# Editing a nanobody against a PUA-like domain

The target is a PUA-like domain-containing protein from a candidate division WOR-3 bacterium, annotated as resembling the RNA-binding part of rRNA small subunit methyltransferase F. The site in question spans helices, strands and loops, mixing hydrophobic and charged side chains.

Target sequence: MVEKILKEIKNRFGIPEEVFTNWKLVLAGDLWIMSDEAYAFPIKNFSRRGIRLVRVYRDGYKLTTAGIQIFGKYATRNVLEISPEQVEDYLEGKDLFMNSSNVENGQVIVKCGDDYLGSGLYVNGKIKNQLPKGRRWY

Starting nanobody: QVQLQESGGGLVQPGGSLRLSCIASGRTYLASAMGWFRQVPGKERTFVSGIEIFDDDTYYVNSVKGRFTISRDRAKNTVYLQMNSLKPEDTAVYYCAAAVLSNMKIYWGQGTQVTVSS

Structure prediction before any mutation:
């Protein structure tokens, strides 16, 4: 099942499966990265060291914001550049209106310059913000 | 890329309370987790409490569970550590930390002294 999930991510975003070989991946409902080299807060109870990479739903997979921040730089498809002026709107949870021919309807990776910010849902020129309310800055 | 400034330390009697604050500035949207470490002179810096920014999951070292509470105010880019039922062994310099996954770096504050003494 891990191989299927990584193939789906590659199909959607072009992220090569090889970028994950140096990471310990564990399927426990969702797909997790289990490496404390990538995480700042060592916890005596090692059961809490993981980073959720992919949410697993009945009918699909969704790359998480954390996954985008680590691995978005390897993506070659469905990556949407926003302007510095749009970054505040995005981080506040607002939808964005853009005309882009470089992305397909569905999940997109939102970036500004070298900053891979998180997820969006692109539908015909509109980007619905997919930052959870609990992760928004206000 | 991320700057951190702690406040709220001080001298308190055993059983007392303090609230630490950590204000983040700069490219704060790069942080995936924030938290608190503490250091006693001559020893290494150790984890106290952390919060994952994306899921708001919280973590505590066992010695502070039930006494310390980490929280944040997203609008102010601030993380708090409410410290209750303080003990002499909680005496340390407390450091705020932010983890940035995109470059695998931890950013540190300057530290705030907490002293628990009668």
């Amino acid at each position: 099942m891990v191989e299927k999930i990584l193939k789906e991510i590659k199909n959607r975003f072009g992220i090569p499966e090889e970028v994950f070989t140096n990471w310990k991946l564990v399927l426990a409902g969702d797909l997790w990265i289990m490496s404390d080299e990538a995480y700042a807060f060592p916890i005596k109870n090692f059961s809490r060291r993981g980073i959720r990479l992919v949410r697993v739903y009945r009918d699909g997979y969704k790359l998480t914001t954390a996954g985008i921040q680590i691995f978005g730089k390897y993506a070659t498809r469905n990556v949407l550049e926003i302007s510095p002026e749009q970054v505040e709107d995005y981080l506040e949870g607002k939808d964005l209106f853009m005309n882009s021919s470089n992305v397909e309807n569905g999940q997109v990776i939102v970036k500004c310059g070298d900053d891979y910010l998180g997820s969006g849902l692109y539908v015909n020129g509109k980007i619905k913000n997919q930052l959870p309310k609990g992760r928004r800055w206000y | 890329q991320v700057q951190l400034q702690e406040s709220g330390g001080g001298l308190v009697q055993p059983g007392g309370s303090l609230r630490l604050s950590c204000i983040a500035s700069g490219r704060t949207y790069l942080a995936s987790a924030m938290g608190w470490f503490r250091q006693v002179p001559g020893k290494e810096r150790t984890f106290v409490s952390g919060i994952e920014i994306f899921d708001d999951d919280t973590y505590y070292v066992n010695s502070v569970k039930g006494r310390f509470t980490i929280s944040r105010d997203r609008a102010k880019n601030t993380v708090y550590l409410q410290m209750n039922s303080l003990k002499p062994e909680d005496t340390a310099v407390y450091y705020c930390a932010a983890a940035v996954l995109s470059n695998m770096k931890i950013y540190w504050g300057q530290g705030t002294q907490v002293t628990v003494s009668s």

Numbering runs sequentially along each chain, without an antibody numbering scheme. All structures and binding changes here are computed, with nothing measured in the lab.

Each step edits the nanobody's parent sequence, meaning the best design so far. The starting design has no reliable pose on the target, so its contacts are unknown.

## Step 1: Phenylalanine in place of Tyr29, glutamine in place of Leu101

CDR1 loses a hydroxyl and CDR3 gains a polar amide. Predicted binding goes down. No dependable pose emerges to explain why, and the parent sequence stays.

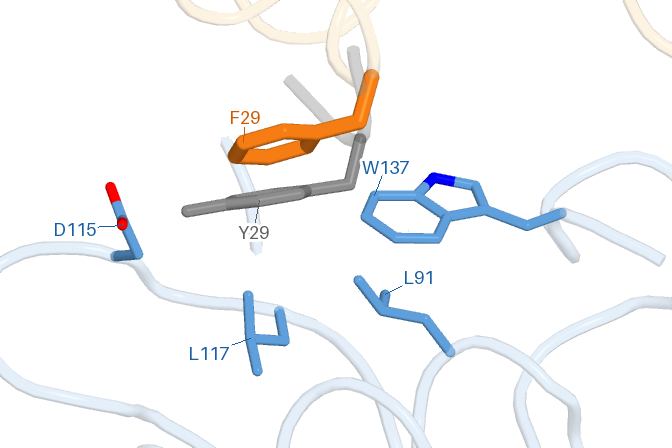
Phenylalanine in place of Tyr29 near target Leu91 and Asp115, with the old side chain gray, the new one orange and target residues blue. Here and below, any dashes link polar atoms that lie close in one sampled model; the text follows the consensus of the predictions, so the two can differ.

## Step 2: Histidine in place of Leu30, arginine in place of Tyr59

These edits make CDR1 more polar and CDR2 more positive. The pair seems unfavorable to modelled binding. The pose remains uncertain, and both are dropped.

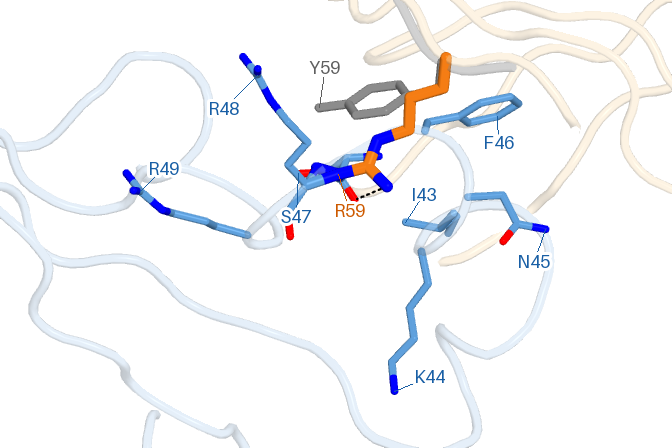
Arginine in place of Tyr59, near target Phe46, Ser47 and Arg48.

## Step 3: Alanine in place of Leu101, tyrosine in place of Ser102

One CDR3 side chain shrinks while its neighbor grows. The binder is predicted to hold the target less tightly. It still has no settled position, and neither edit is kept.

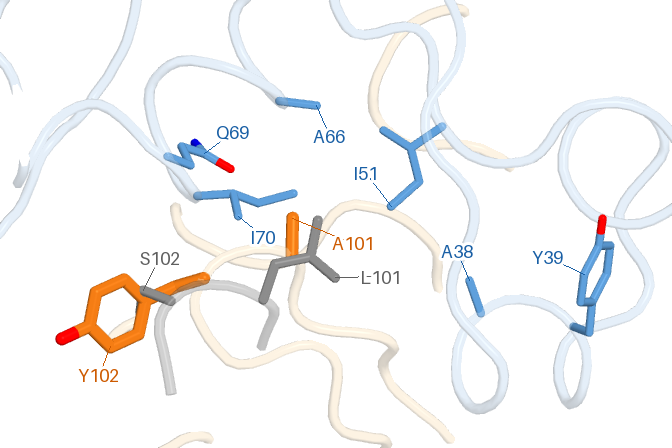
Alanine in place of Leu101 and tyrosine in place of Ser102, near target Ile51, Ala66 and Ile70.

## Step 4: Threonine in place of Tyr29, glutamine in place of Glu52

CDR1 gives up a ring and CDR2 a negative charge. Together they compromise predicted affinity. No trustworthy contacts point to a cause, and the parent sequence stands.

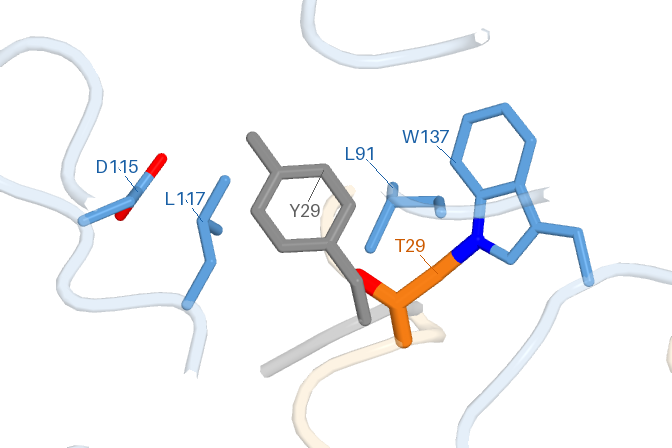
Threonine in place of Tyr29, near target Leu91, Asp115 and Leu117.

## Step 5: Phenylalanine in place of Tyr29, methionine in place of Ile106

The CDR1 edit returns alongside a more flexible CDR3 side chain. This combination hurts computed binding and is discarded. Both losing variants with phenylalanine here include a second edit, so the missing hydroxyl cannot be singled out.

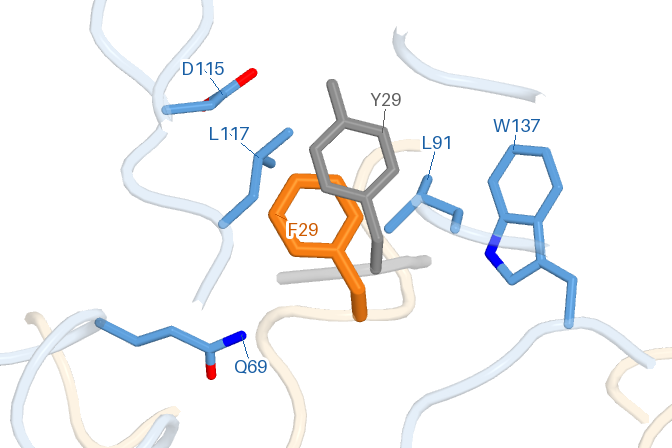
Phenylalanine in place of Tyr29, near target Gln69, Asp115 and Trp137.

## Step 6: Isoleucine in place of Ala33

A CDR1 methyl becomes a larger, branched group. Predicted binding falls, so alanine stays. Bulk may be unwelcome here, though there is no firm pose to check.

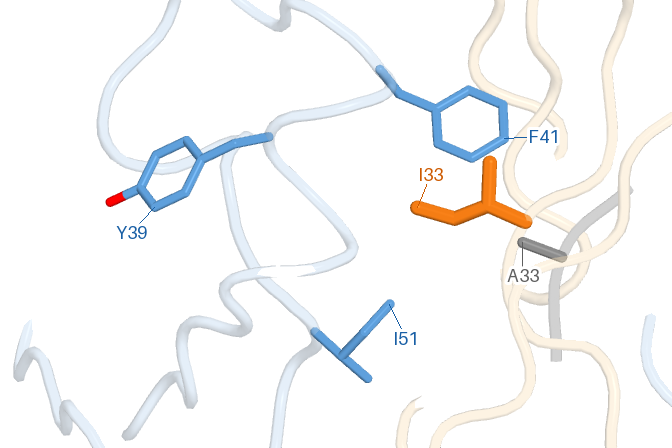
Isoleucine in place of Ala33, near target Tyr39, Phe41 and Ile51.

## Step 7: Valine in place of Ala33, glutamate in place of Ala97

A smaller branched residue in CDR1 accompanies an acid at the base of CDR3. The model finds this unfavorable to binding. The pose is again unresolved, and both alanines remain.

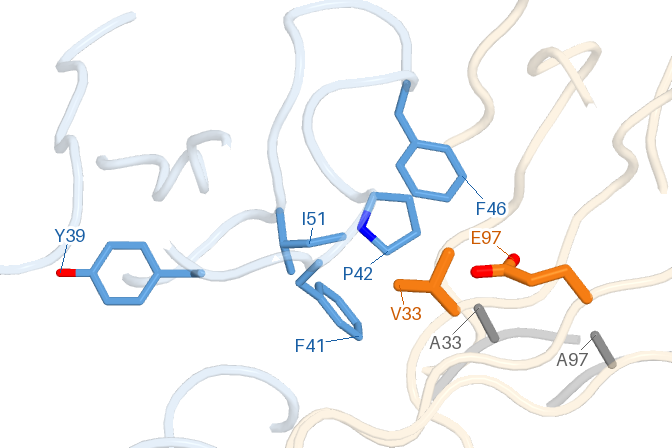
Valine in place of Ala33 and glutamate in place of Ala97, near target Phe41 and Phe46.

## Step 8: Asparagine in place of Glu52, glutamate in place of Asp55

In CDR2, one acid becomes neutral and another lengthens. The binder is predicted to grip more tightly, and this becomes the parent sequence.

A confident pose appears. Binder Glu55 forms a salt bridge with target Arg52, while binder Asn52 grazes target Phe46 and Ser47. The longer acid may reach the arginine more easily, but either edit could be responsible.

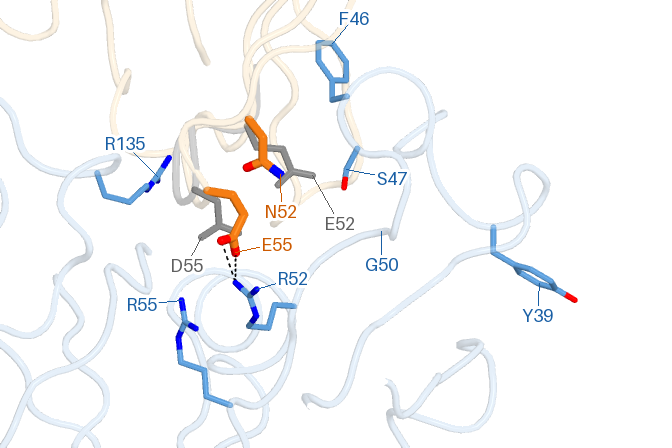
Asparagine in place of Glu52 and glutamate in place of Asp55, near target Phe46, Ser47 and Arg52.

## Step 9: Arginine in place of Tyr29, aspartate in place of Ile53

In CDR1, Tyr29 packs against target Leu91, Asp115 and Leu117, hydrogen bonds to Asp115, and makes a backbone hydrogen bond with Arg135. In CDR2, Ile53 rests on target Arg135.

The edits severely compromise predicted affinity and are dropped. The pose is lost, plausibly because charged groups replace useful packing surfaces.

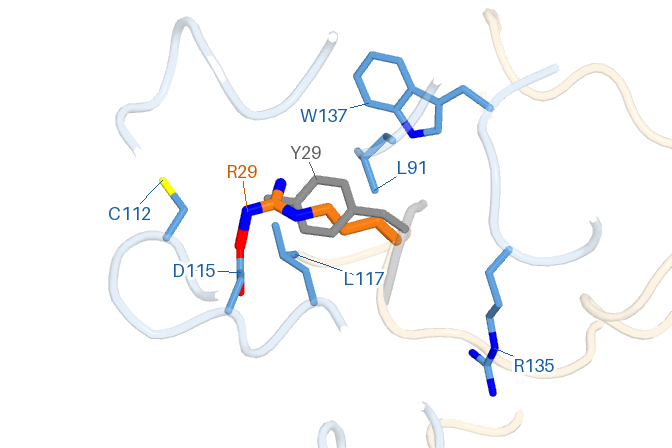
Arginine in place of Tyr29, near target Leu91, Asp115 and Leu117.

## Step 10: Serine in place of Phe54, alanine in place of Val100

Phe54 in CDR2 lies against target Thr65, Ala66, Gln69 and Arg135. Val100 in CDR3 has no consistent contact. The pair neither helps nor hurts computed binding appreciably, and the parent sequence stays.

Ser54 packs against target Arg135 and hydrogen bonds to it. Binder Glu55 adds packing with target Arg52, while Tyr29 loses its backbone bond. The ring seems dispensable, perhaps because a polar contact compensates.

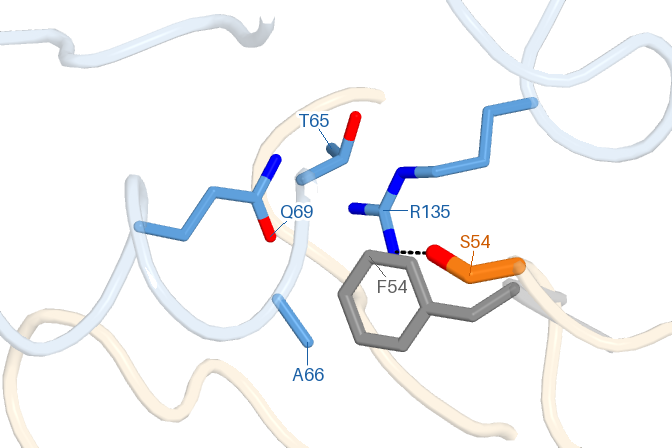
Serine in place of Phe54, near target Thr65, Ala66, Gln69 and Arg135.

## Step 11: Arginine in place of Lys105

This CDR3 lysine has no lasting target contact. Predicted binding stays about level, and lysine is retained. Arginine only brushes target Phe41, so the swap probably changes little.

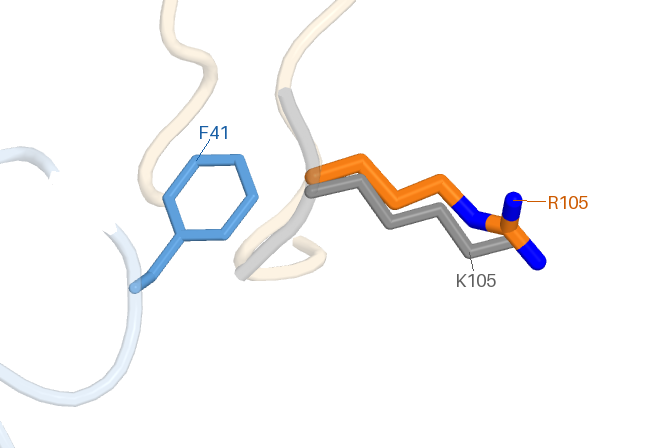
Arginine in place of Lys105, near target Phe41.

## Step 12: Arginine in place of Phe54

The ring lying against target Thr65, Ala66, Gln69 and Arg135 now gives way to a positive charge. This proves strongly unfavorable to modelled binding and is rejected.

No reliable pose survives. Since the serine variant copes without the ring, repulsion from target Arg135 is a likelier cause than lost packing.

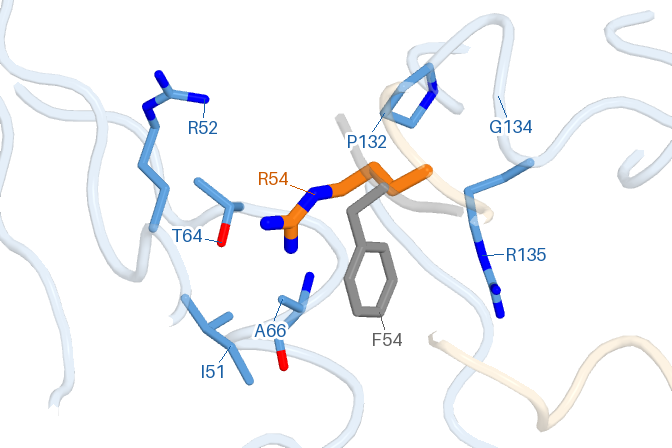
Arginine in place of Phe54, overlaid on the parent pose near target Arg52 and Arg135.

## Step 13: Methionine in place of Arg27, tryptophan in place of Gly50

Arg27 in CDR1 forms a salt bridge with target Asp115, and Gly50 in CDR2 just reaches target Phe46. The edited binder is predicted to bind far less tightly and is set aside.

Its pose dissolves. Methionine cannot make the salt bridge, and tryptophan may crowd target Phe46, but their effects cannot be separated.

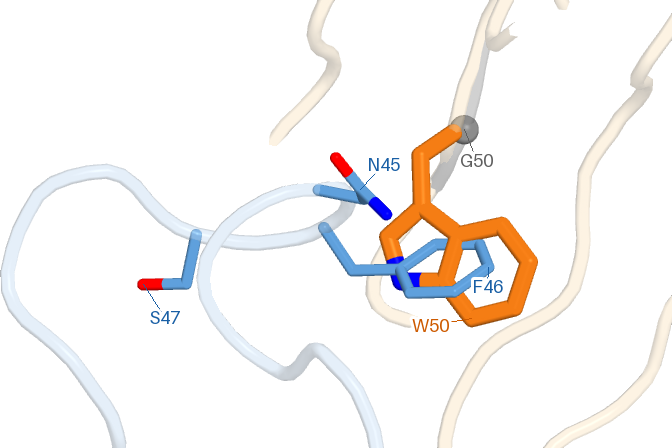
Tryptophan in place of Gly50, overlaid on the parent pose near target Asn45, Phe46 and Ser47.

## Step 14: Glutamate in place of Asp57, glutamine in place of Tyr59

In CDR2, Asp57 makes no regular contact, while Tyr59 leans on target Phe46, Ser47 and Arg48. The edits boost predicted affinity, and both join the parent sequence.

Glu57 skims target Phe46 and Ser47, and Gln59 keeps only Phe46. Binder Asn52, Glu55 and Leu101 gain packing on target Phe46, Arg52 and Ala66, respectively. The pair may let the loops settle closer.

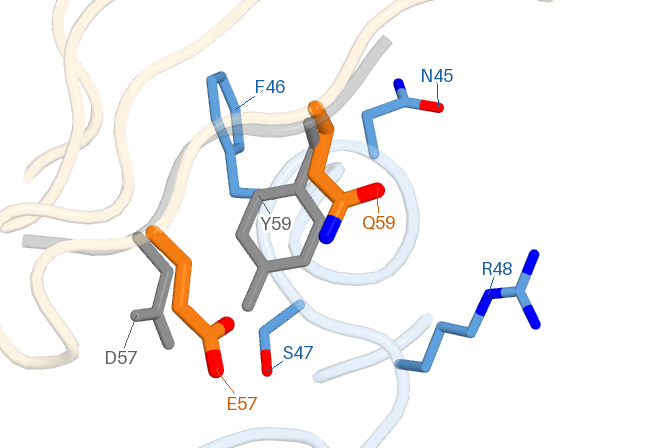
Glutamine in place of Tyr59 and glutamate in place of Asp57, near target Phe46, Ser47 and Arg48.

## Step 15: Aspartate in place of Phe54

The ring now touches target Thr65, Ala66 and Arg135. Replacing it with an acid helps computed binding, and the edit is carried forward.

Binder Asp54 forms a salt bridge with target Arg135. Charge offers a consistent reading of this position: serine is tolerated in its pair, arginine loses heavily, and aspartate gains.

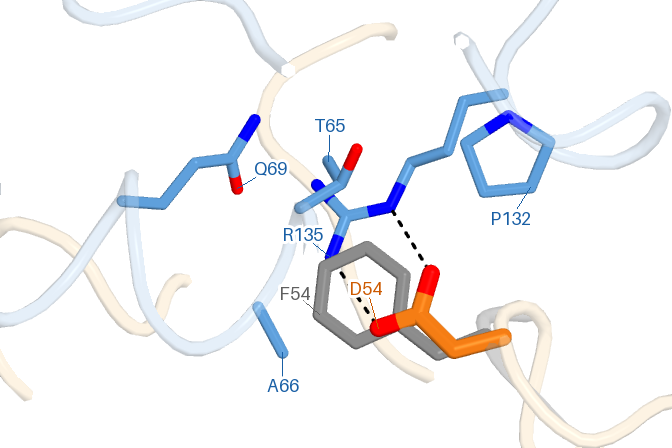
Aspartate in place of Phe54, near target Thr65, Ala66 and Arg135.

## Step 16: Lysine in place of Ile53, leucine in place of Met104

Ile53 packs against target Gly134 and Arg135, and Met104 in CDR3 against target Trp23 and Ile70. Predicted binding drops sharply, so both are retained.

Lys53 makes only a backbone-to-backbone hydrogen bond with target Arg135, and Leu104 shifts to target Glu37 and Phe41. Binder Asp54 gains packing on Arg135, but Tyr29 loses its backbone bond and Glu55 its packing on target Trp32 and Arg52. Both the added positive charge and the displaced hydrophobic contact could contribute.

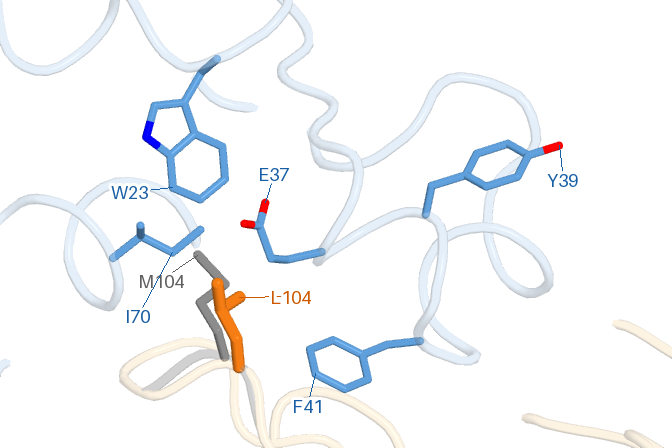
Leucine in place of Met104, near target Trp23, Glu37, Phe41 and Ile70.

## Step 17: Threonine in place of Asp54, aspartate in place of Leu101

Asp54 pairs with target Arg135, while Leu101 nestles against target Ile51, Ala66 and Ile70. The combination is highly unfavorable to predicted binding and is not kept.

The pose becomes unreliable. Removing a salt bridge and pushing an acid into a hydrophobic patch are both plausible causes.

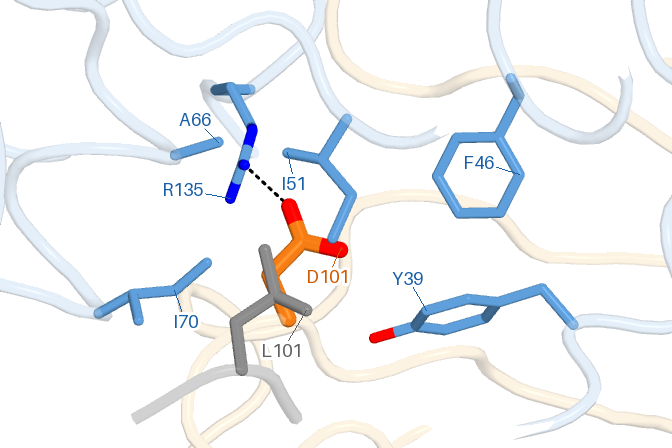
Aspartate in place of Leu101, near target Ile51, Ala66 and Ile70.

## Step 18: Glycine in place of Leu30

This CDR1 leucine makes only glancing contact with target Gln69, Asp115 and Arg135. With glycine, the binder is predicted to bind much less tightly, so leucine stays.

Gly30 still grazes target Gln69 and Arg135, and binder Arg74 ends up near the like-charged target Lys133. These small shifts hardly explain so large a loss. Glycine may loosen the loop carrying Arg27 and Tyr29.

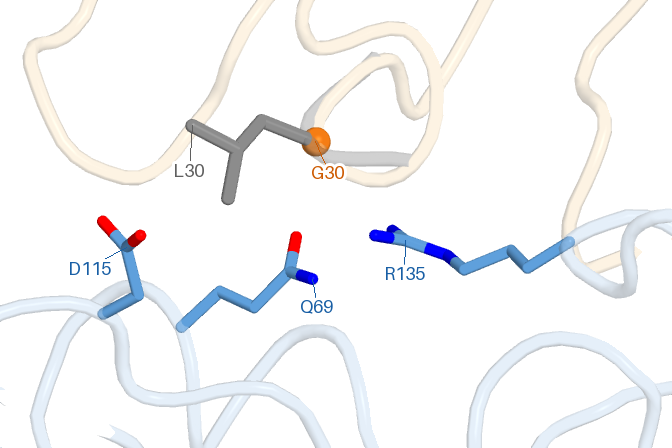
Glycine in place of Leu30, near target Gln69, Asp115 and Arg135.

## The resulting design

The best design comes from step 15, with a confident interface and far better predicted binding than the start. It carries Asn52, Asp54, Glu55, Glu57 and Gln59, all in CDR2.

Final nanobody: QVQLQESGGGLVQPGGSLRLSCIASGRTYLASAMGWFRQVPGKERTFVSGINIDEDETQYVNSVKGRFTISRDRAKNTVYLQMNSLKPEDTAVYYCAAAVLSNMKIYWGQGTQVTVSS

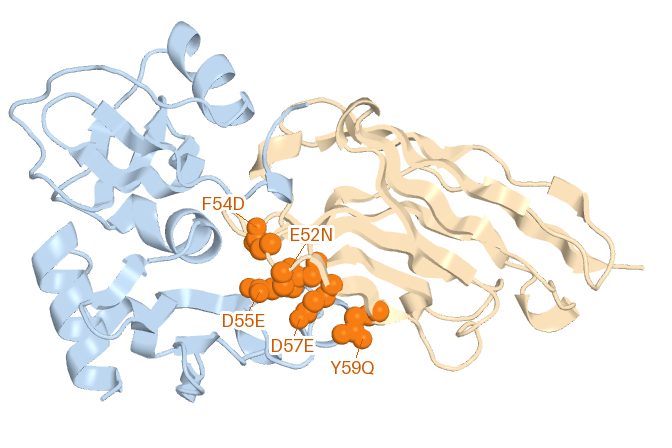
The whole final complex, with the target pale blue, the binder pale orange and side chains differing from the start as orange spheres.

## What this target wants

The predictions favor matched charges: binder Asp54 against target Arg135, Glu55 against target Arg52, and Arg27 against target Asp115. Only Asp54 has its benefit isolated by a single edit.

They also favor hydrophobic packing, with binder Tyr29 on target Leu91 and Leu117, Ile53 on Gly134 and Arg135, Leu101 on Ile51, Ala66 and Ile70, and Met104 on Trp23 and Ile70. Target Phe46 is cradled by binder Ala33, Gln59 and framework Phe37 and Phe47. Framework Arg72 and Arg74 hydrogen bond to the target backbone around Gly134.

The clearest things to avoid in the binder are arginine at 54, glycine at 30 and, tested only before a pose emerged, isoleucine at 33. Paired edits also suggest caution with bulk at 50 and with charges at 29, 53 and 101.